The target is a bacterial phenolic acid decarboxylase: MLNTILGARLSWHFANGWVFEPAIVGPDIVDYTLKAGPHAGRHAIQHFYYQRVAPGVETTVWYEESGALVHITWYLETQTVHRFAALPAWLAEDMTVYKGDNQDPAFIEKIKKLISQRQDYPRHILNDEGYFKVI

The starting binder is an antibody Fv: VH: QITLKESGPTLVKPTQTLTLTCTVSGFSVKNNHMHWIRQPPGKALEWLGVILARGIPFYNAAFMSRLTITKDNSKNQVVLTMNNMDPVDTATYYCARENIQLNALDYWGQGTLVTVSS VL: DIQMTQSPSSLSASVGDRVTITCKASQDVYRFLAWYQQKPGKAPKLLIYDASTRLTGVPDRFSGSGYGTDFTFTISSLQPEDIATYFCQQALEDPLTFGQGTKLEIK

Modelled complex:
């Protein structure tokens, strides 16, 4: 269950080469940085919806400031995850615009402008797996 | 007892495809991440890739274009396929189990030397 | 990719000597550092994981220390059966990478 890693920092590695350092810092709060990927340097705090699906299999689902939907299924016994994410078309076209901190009001204003000016549909789907280490 | 054993051809001609099978006993490949590593004679170990317990492979980018790792949970086997072999691929090939609790490769097969020559 | 630089590449010592081998990672690998022993013609054997924890059954003359980028492996009193090549390996992320090895010989 995610409670066993509450407060711990993790290293997440996906097959596309993206590396995150998330932490579950509250019962519905994830705090992450992106260490590798086109938008490396990104920091975000996200509030997720949680469900335990089976022993050792849990889900966290959230919307990001861009409107991206992220669904993570955690397989705690093997330390792996499955990611289903739906990204706005404009974000998938140029991930580098997402480098920033969602706690920074200037960054949020940038994202709001992109939402109002750029095309959301069709959404790009990430449907992949990763592994994590408890650091 | 935990054992891993690599099997397959020991001599391969350049351009041919290598297929090696790792057969394990004493644990299930269904629940464990399984790695392939090679060691050219007199040289350092090179990690080739892993197949995660859930069946998803991750590969070393240097070999990615010609490397496939699969597994058969019912036979308790992991298979390495490497296309377009070259003499520089001459090495001892090992399979190894990842122990998630230890963050290390705690059991290795004995290794099989594969020679690539004309 | 994380590069692992190991020093020295070879070492000759007498029975009873203290032997020290170092390993440096090109970036922070936290505690995810393992040490292996490899005898000629044999597969590597895990000795130390999480930088400093001995695998069950490994003699307590073997030890490891370090965190982050700088790691040390020590044999406190060298024994004849310790002739081998020793490798460090980072276990944080793929591709897993190994040090080039330290060949240990007895005088």
């Amino acid at each position: 269950m995610l409670n066993t890693i509450l407060g711990a920092r993790l290293s997440w590695h996906f097959a596309n080469g993206w590396v995150f350092e998330p932490a579950i810092v509250g019962p519905d709060i994830v705090d992450y940085t992106l260490k590798a990927g086109p938008h490396a340097g990104r920091h975000a705090i996200q509030h997720f919806y949680y469900q335990r699906v089976a022993p050792g299999v849990e889900t966290t689902v959230w919307y990001e400031e861009s409107g991206a939907l992220v669904h993570i299924t955690w397989y705690l016994e093997t330390q792996t995850v499955h990611r289903f994410a739906a990204l706005p078309a404009w974000l998938a076209e140029d991930m580098t615009v997402y480098k920033g901190d969602n706690q920074d009001p200037a960054f949020i204003e940038k994202i709001k402008k992109l939402i109002s000016q750029r095309q959301d549909y069709p959404r790009h789907i990430l449907n992949d797996e990763g592994y994590f280490k408890v650091i | 007892q935990i054992t891993l054993k690599e099997s397959g051809p020991t001599l391969v001609k350049p351009t041919q495809t290598l297929t090696l099978t790792c057969t394990v006993s004493g644990f299930s490949v269904k629940n464990n991440h399984m790695h392939w590593i090679r060691q050219p004679p007199g040289k350092a170990l090179e990690w080739l890739g892993v197949i995660l317990a859930r069946g998803i492979p991750f590969y070393n980018a240097a070999f990615m274009s010609r490397l496939t790792i699969t597994k058969d949970n019912s036979k308790n086997q992991v298979v390495l396929t490497m296309n377009n072999m070259d003499p520089v691929d001459t090495a001892t090939y090992y399979c190894a189990r990842e122990n998630i609790q230890l963050n290390a490769l705690d059991y290795w097969g004995q290794g099989t030397l594969v020679t690539v020559s004309s | 990719d994380i590069q692992m630089t190991q020093s020295p590449s070879s070492l000759s010592a007498s029975v009873g000597d203290r032997v020290t081998i170092t390993c440096k990672a090109s970036q922070d690998v936290y505690r995810f550092l393992a040490w292996y022993q490899q005898k000629p013609g044999k597969a590597p054997k895990l000795l130390i994981y999480d930088a400093s924890t001995r695998l069950t059954g490994v003699p307590d003359r073997f030890s490891g220390s370090g965190y982050g980028t700088d790691f040390t492996f020590t044999i406190s009193s060298l024994q004849p059966e310790d002739i081998a090549t020793y490798f460090c390996q980072q276990a944080l992320e793929d591709p897993l990478t190994f040090g080039q090895g330290t060949k240990l010989e007895i005088k």

The site combines target strand residues, including His13, Tyr75 and the stretch from Glu129 to Val134, with loop residues such as Thr78 and Ile135. The antibody's heavy chain covers Tyr75, Thr78 and Glu129, its light chain covers His13 and Ile135, and both reach Tyr131 and Lys133. Antibody residues are labelled heavy or light and numbered sequentially along each chain. All the structures and binding outcomes here are computed, and none has been measured.

The first candidate, heavy E98Y + I100Q, ranks far worse than the starting design. In the original CDR-H3, heavy Glu98 forms a salt bridge with target Lys133, and heavy Ile100 rests against target Thr78 and Gln79. With both the charge and the hydrocarbon side chain replaced, no reliable complex emerges, and either substitution could be responsible.

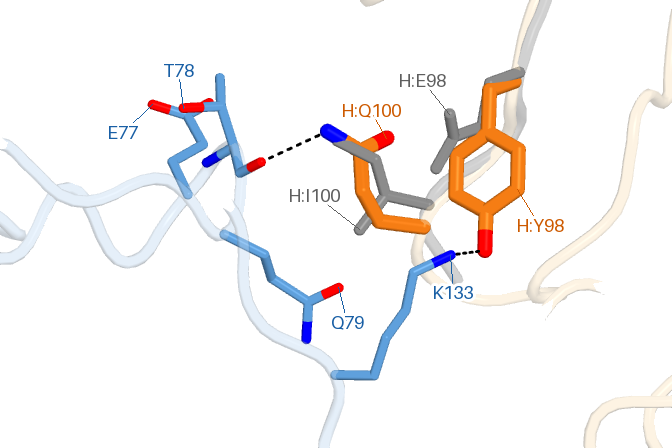
Heavy E98Y + I100Q, with old side chains in gray, new ones in orange, and target Glu77, Thr78, Gln79 and Lys133 in blue. Dashes in these pictures mark polar contacts in a single prediction; the description keeps to bonds found in a majority of the models.

Heavy H33N brings a large predicted loss. Heavy His33, in CDR-H1, lies against target Thr78 and hydrogen bonds to its backbone. Asparagine can also form hydrogen bonds but may lack the ring's reach and surface, although this candidate's placement is too uncertain to tell.

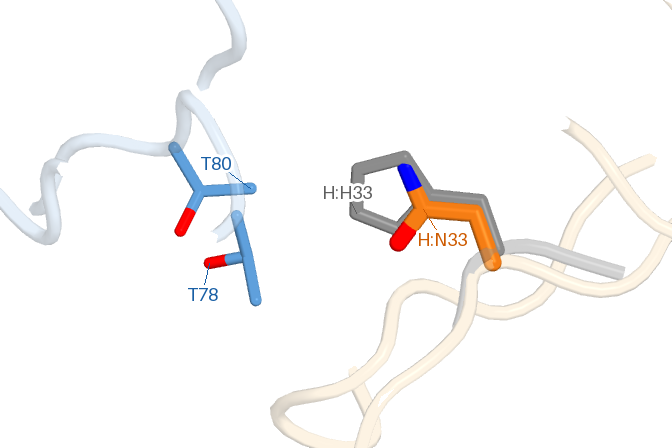
Heavy H33N beside target Thr78 and Thr80.

With heavy I100L, predicted binding is essentially unchanged. Leucine touches target Thr78 and Gln79 just as isoleucine does, suggesting that this spot accepts differently branched hydrophobic side chains. The starting design remains the incumbent, the best so far.

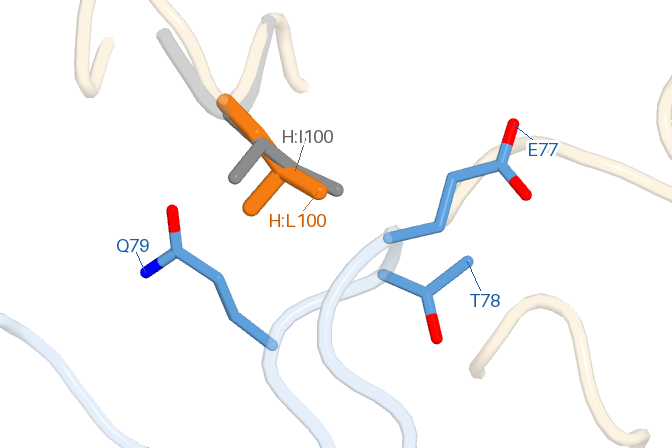
Heavy I100L near target Glu77, Thr78 and Gln79.

Heavy R54S makes the modelled interaction weaker. In CDR-H2, heavy Arg54 leans on target Tyr75, hydrogen bonds to it and pairs its positive charge with target Glu129. Short, neutral serine manages only a hydrogen bond to Glu129, which probably explains the loss. A backbone hydrogen bond from light Leu92 to target His13 also disappears.

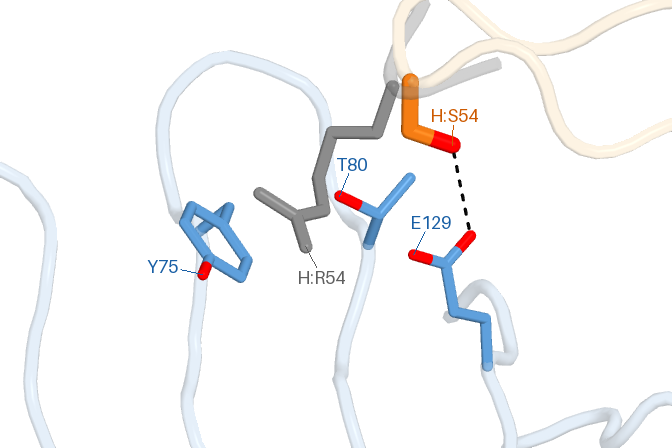
Heavy R54S with target Tyr75, Thr80 and Glu129.

Heavy R54Y + F58Q is a much poorer predicted binder. It gives up the arginine along with heavy Phe58, the CDR-H2 ring that sits against target Phe14, Ala15 and Tyr131. The antibody can no longer be placed reliably, and the costs of losing the charge and the ring cannot be separated.

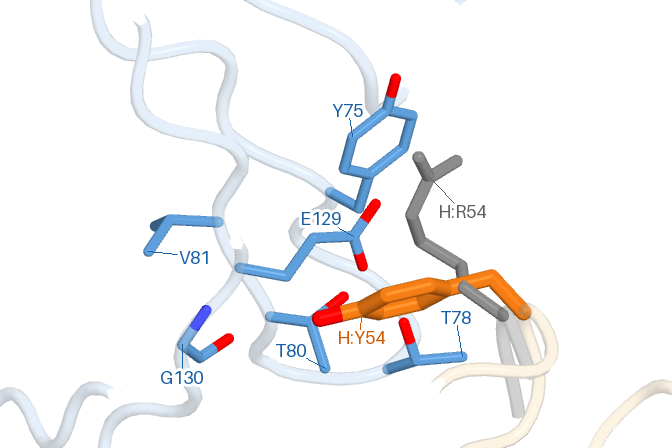
Heavy R54Y, overlaid on the incumbent's pose, with target Tyr75, Thr78, Thr80, Val81, Glu129 and Gly130.

The predicted effect of heavy I100K is strongly negative. Lysine puts a charge where isoleucine meets target Thr78 and Gln79, and no trustworthy bound arrangement results. Since leucine is tolerated, the cost of partly burying that charge is a plausible cause.

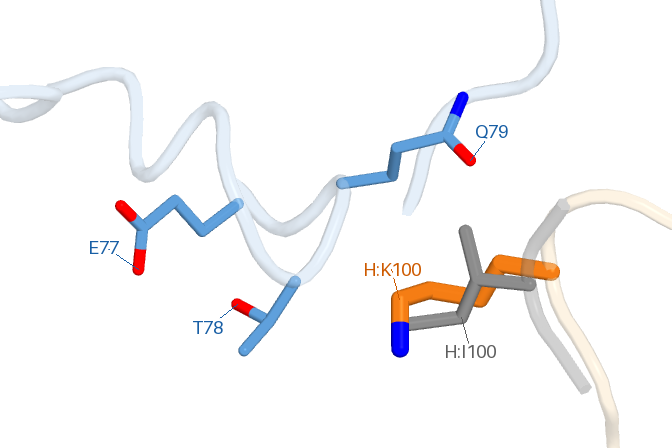
Heavy I100K alongside target Glu77, Thr78 and Gln79.

Heavy I100V + light R31H gives a predicted gain and becomes the incumbent. The smaller valine keeps contact with target Thr78 but not Gln79. In CDR-L1, light Arg31's hydrogen bond to the target Val134 backbone gives way to histidine packing against target Ile135.

Elsewhere, heavy Arg54 adds packing against target Glu129, heavy Ala53 loses touch with target Thr78, and light Leu92 loses its bond to target His13. The new ring contact may help, but neither substitution can be credited alone.

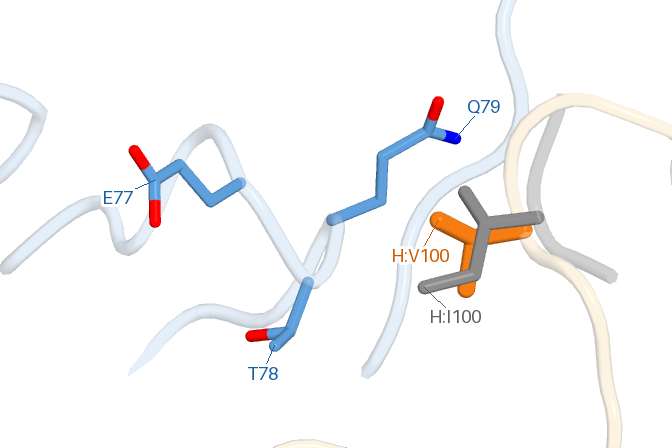
Heavy I100V with target Glu77, Thr78 and Gln79.

Against this incumbent, heavy R54L + F58V ranks far worse. Leucine cannot supply arginine's polar bonds to target Tyr75 and Glu129, and valine offers less surface than phenylalanine to the patch around target Phe14. Either could matter, and there is no dependable structure to inspect.

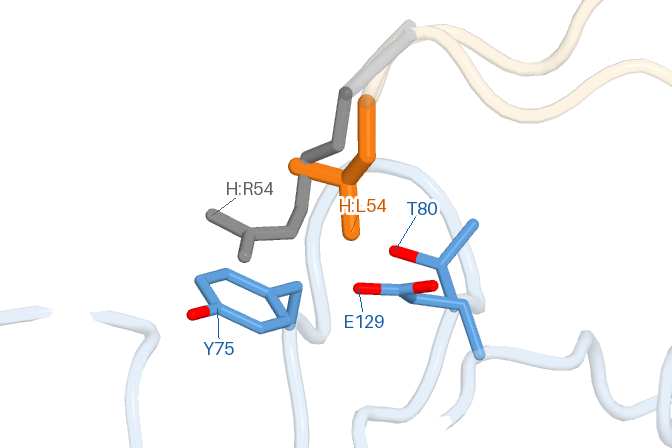
Heavy R54L near target Tyr75, Thr80 and Glu129.

Light A91E strengthens the modelled interaction and is carried forward. Light Ala91, in CDR-L3, already hydrogen bonds to target Lys133 through its backbone. Glutamate keeps that bond and adds a salt bridge to the same lysine, a likely source of the gain. The bond between light Leu92 and target His13 also returns.

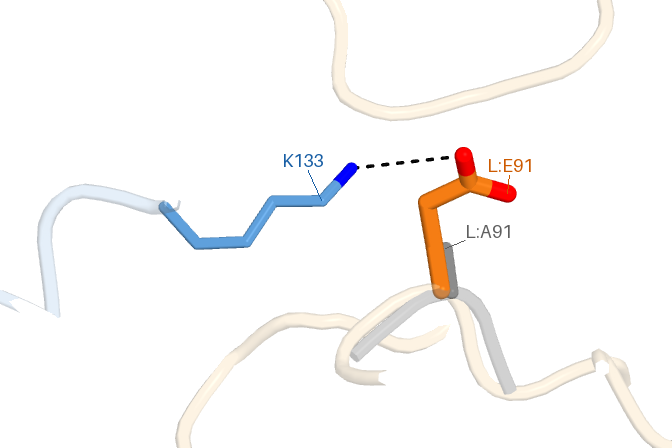
Light A91E beside target Lys133.

Heavy R54Y + light L92K produces a large predicted loss. The tyrosine lies against target Thr80 and Glu129, without arginine's salt bridge or its hold on target Tyr75. In CDR-L3, light Lys92 only grazes target His13 and Lys133, and the backbone bond to His13 is gone. Light Glu93 also loses contact with that histidine, and light Asp94 loses its backbone bond to target Tyr131, so the disruption spans both chains.

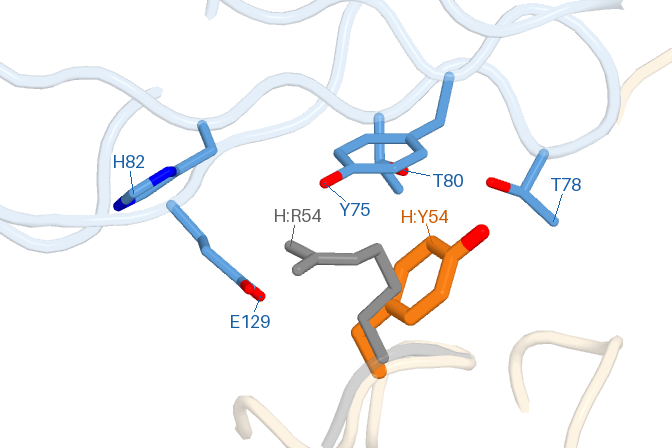
Heavy R54Y among target Tyr75, Thr78, Thr80, His82 and Glu129.

Light D94P is a poorer predicted binder. Light Asp94 hydrogen bonds to target Tyr131 through both backbone and side chain. Proline touches target Tyr131 and His13 but makes neither bond, presumably because it has no backbone NH or polar side chain. Light Phe32 also loses contact with target Val134.

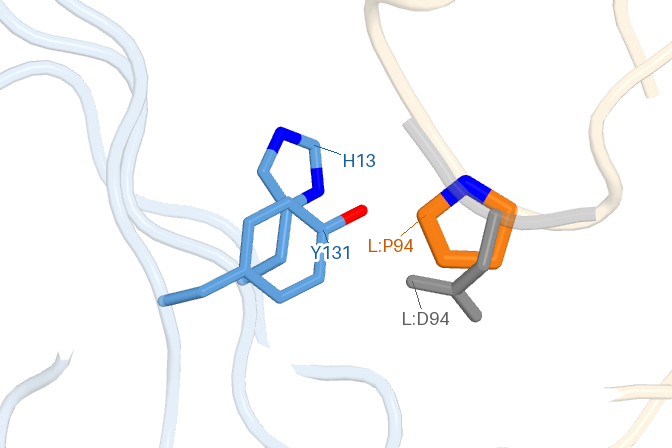
Light D94P with target His13 and Tyr131.

Heavy N31K ranks about level with the incumbent and is not kept. Asparagine and lysine both merely brush target Thr78 from CDR-H1, so this position seems to contribute little.

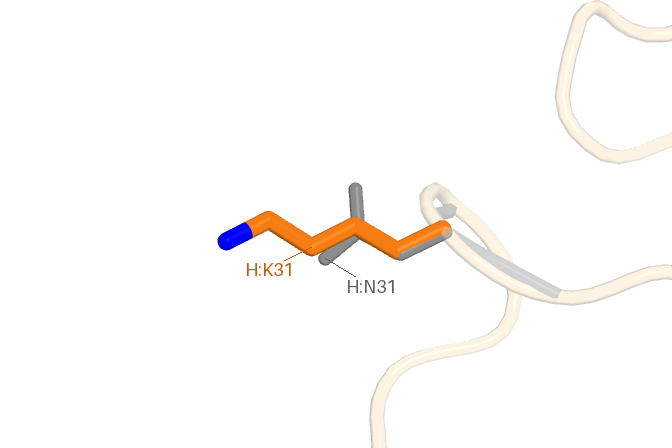
Heavy N31K, with no target residue near enough to be drawn.

The predicted effect of light L96F is positive, making this candidate the incumbent. Light Leu96 has no consistent target contact, whereas phenylalanine reaches from CDR-L3 to target Tyr131, and heavy Leu52 now meets that tyrosine too. Fuller packing around its ring apparently outweighs the accompanying loss of light Glu91's salt bridge to target Lys133.

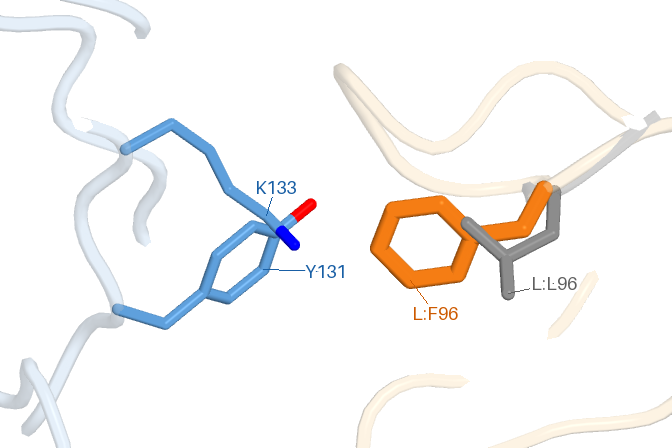
Light L96F near target Tyr131 and Lys133.

Light E93R leaves predicted binding about the same, and the incumbent stays. Both side chains rest against target His13, suggesting that charge matters little at this CDR-L3 position. Heavy His33 gains packing against target Thr78, with no evident net benefit.

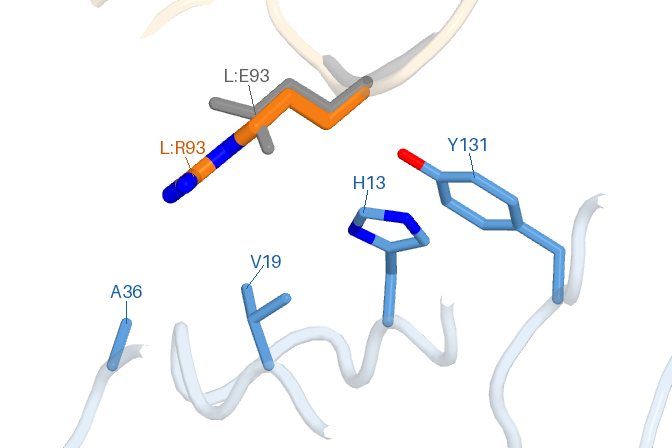
Light E93R with target His13, Val19, Ala36 and Tyr131.

The best design overall carries heavy I100V + light R31H + light A91E + light L96F. It has a confidently predicted interface and ranks far better than the start: VH: QITLKESGPTLVKPTQTLTLTCTVSGFSVKNNHMHWIRQPPGKALEWLGVILARGIPFYNAAFMSRLTITKDNSKNQVVLTMNNMDPVDTATYYCARENVQLNALDYWGQGTLVTVSS VL: DIQMTQSPSSLSASVGDRVTITCKASQDVYHFLAWYQQKPGKAPKLLIYDASTRLTGVPDRFSGSGYGTDFTFTISSLQPEDIATYFCQQELEDPFTFGQGTKLEIK

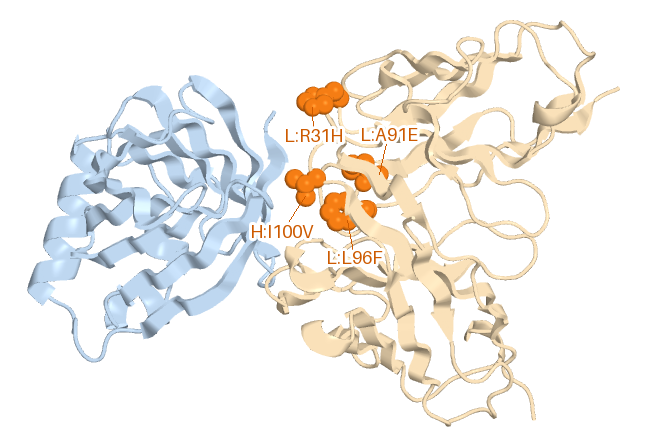
The final complex, with the target in pale blue, the binder in pale orange and side chains that differ from the start as orange spheres.

For this target, the predictions favor surrounding its Tyr131 with hydrophobic side chains, here heavy Leu52, heavy Phe58 and light Phe96, while light Asp94 supplies hydrogen bonds. They also favor arginine at heavy 54 to span target Tyr75 and Glu129, histidine at heavy 33 for the target Thr78 backbone, and an aliphatic residue at heavy 100.

Acidic neighbours appear to suit target Lys133, although only heavy Glu98 retains a salt bridge in the final model and light Glu91 bonds through its backbone. The rings of light Tyr30, His31 and Phe32 gather around target Ile135.

The predictions argue against lysine at heavy 100, asparagine at heavy 33, proline at light 94 and giving up heavy Arg54. Heavy Phe58 and Glu98 also look worth keeping, though that evidence comes only from paired substitutions. Heavy 31 and light 93 each tolerate a change of charge, with little predicted effect.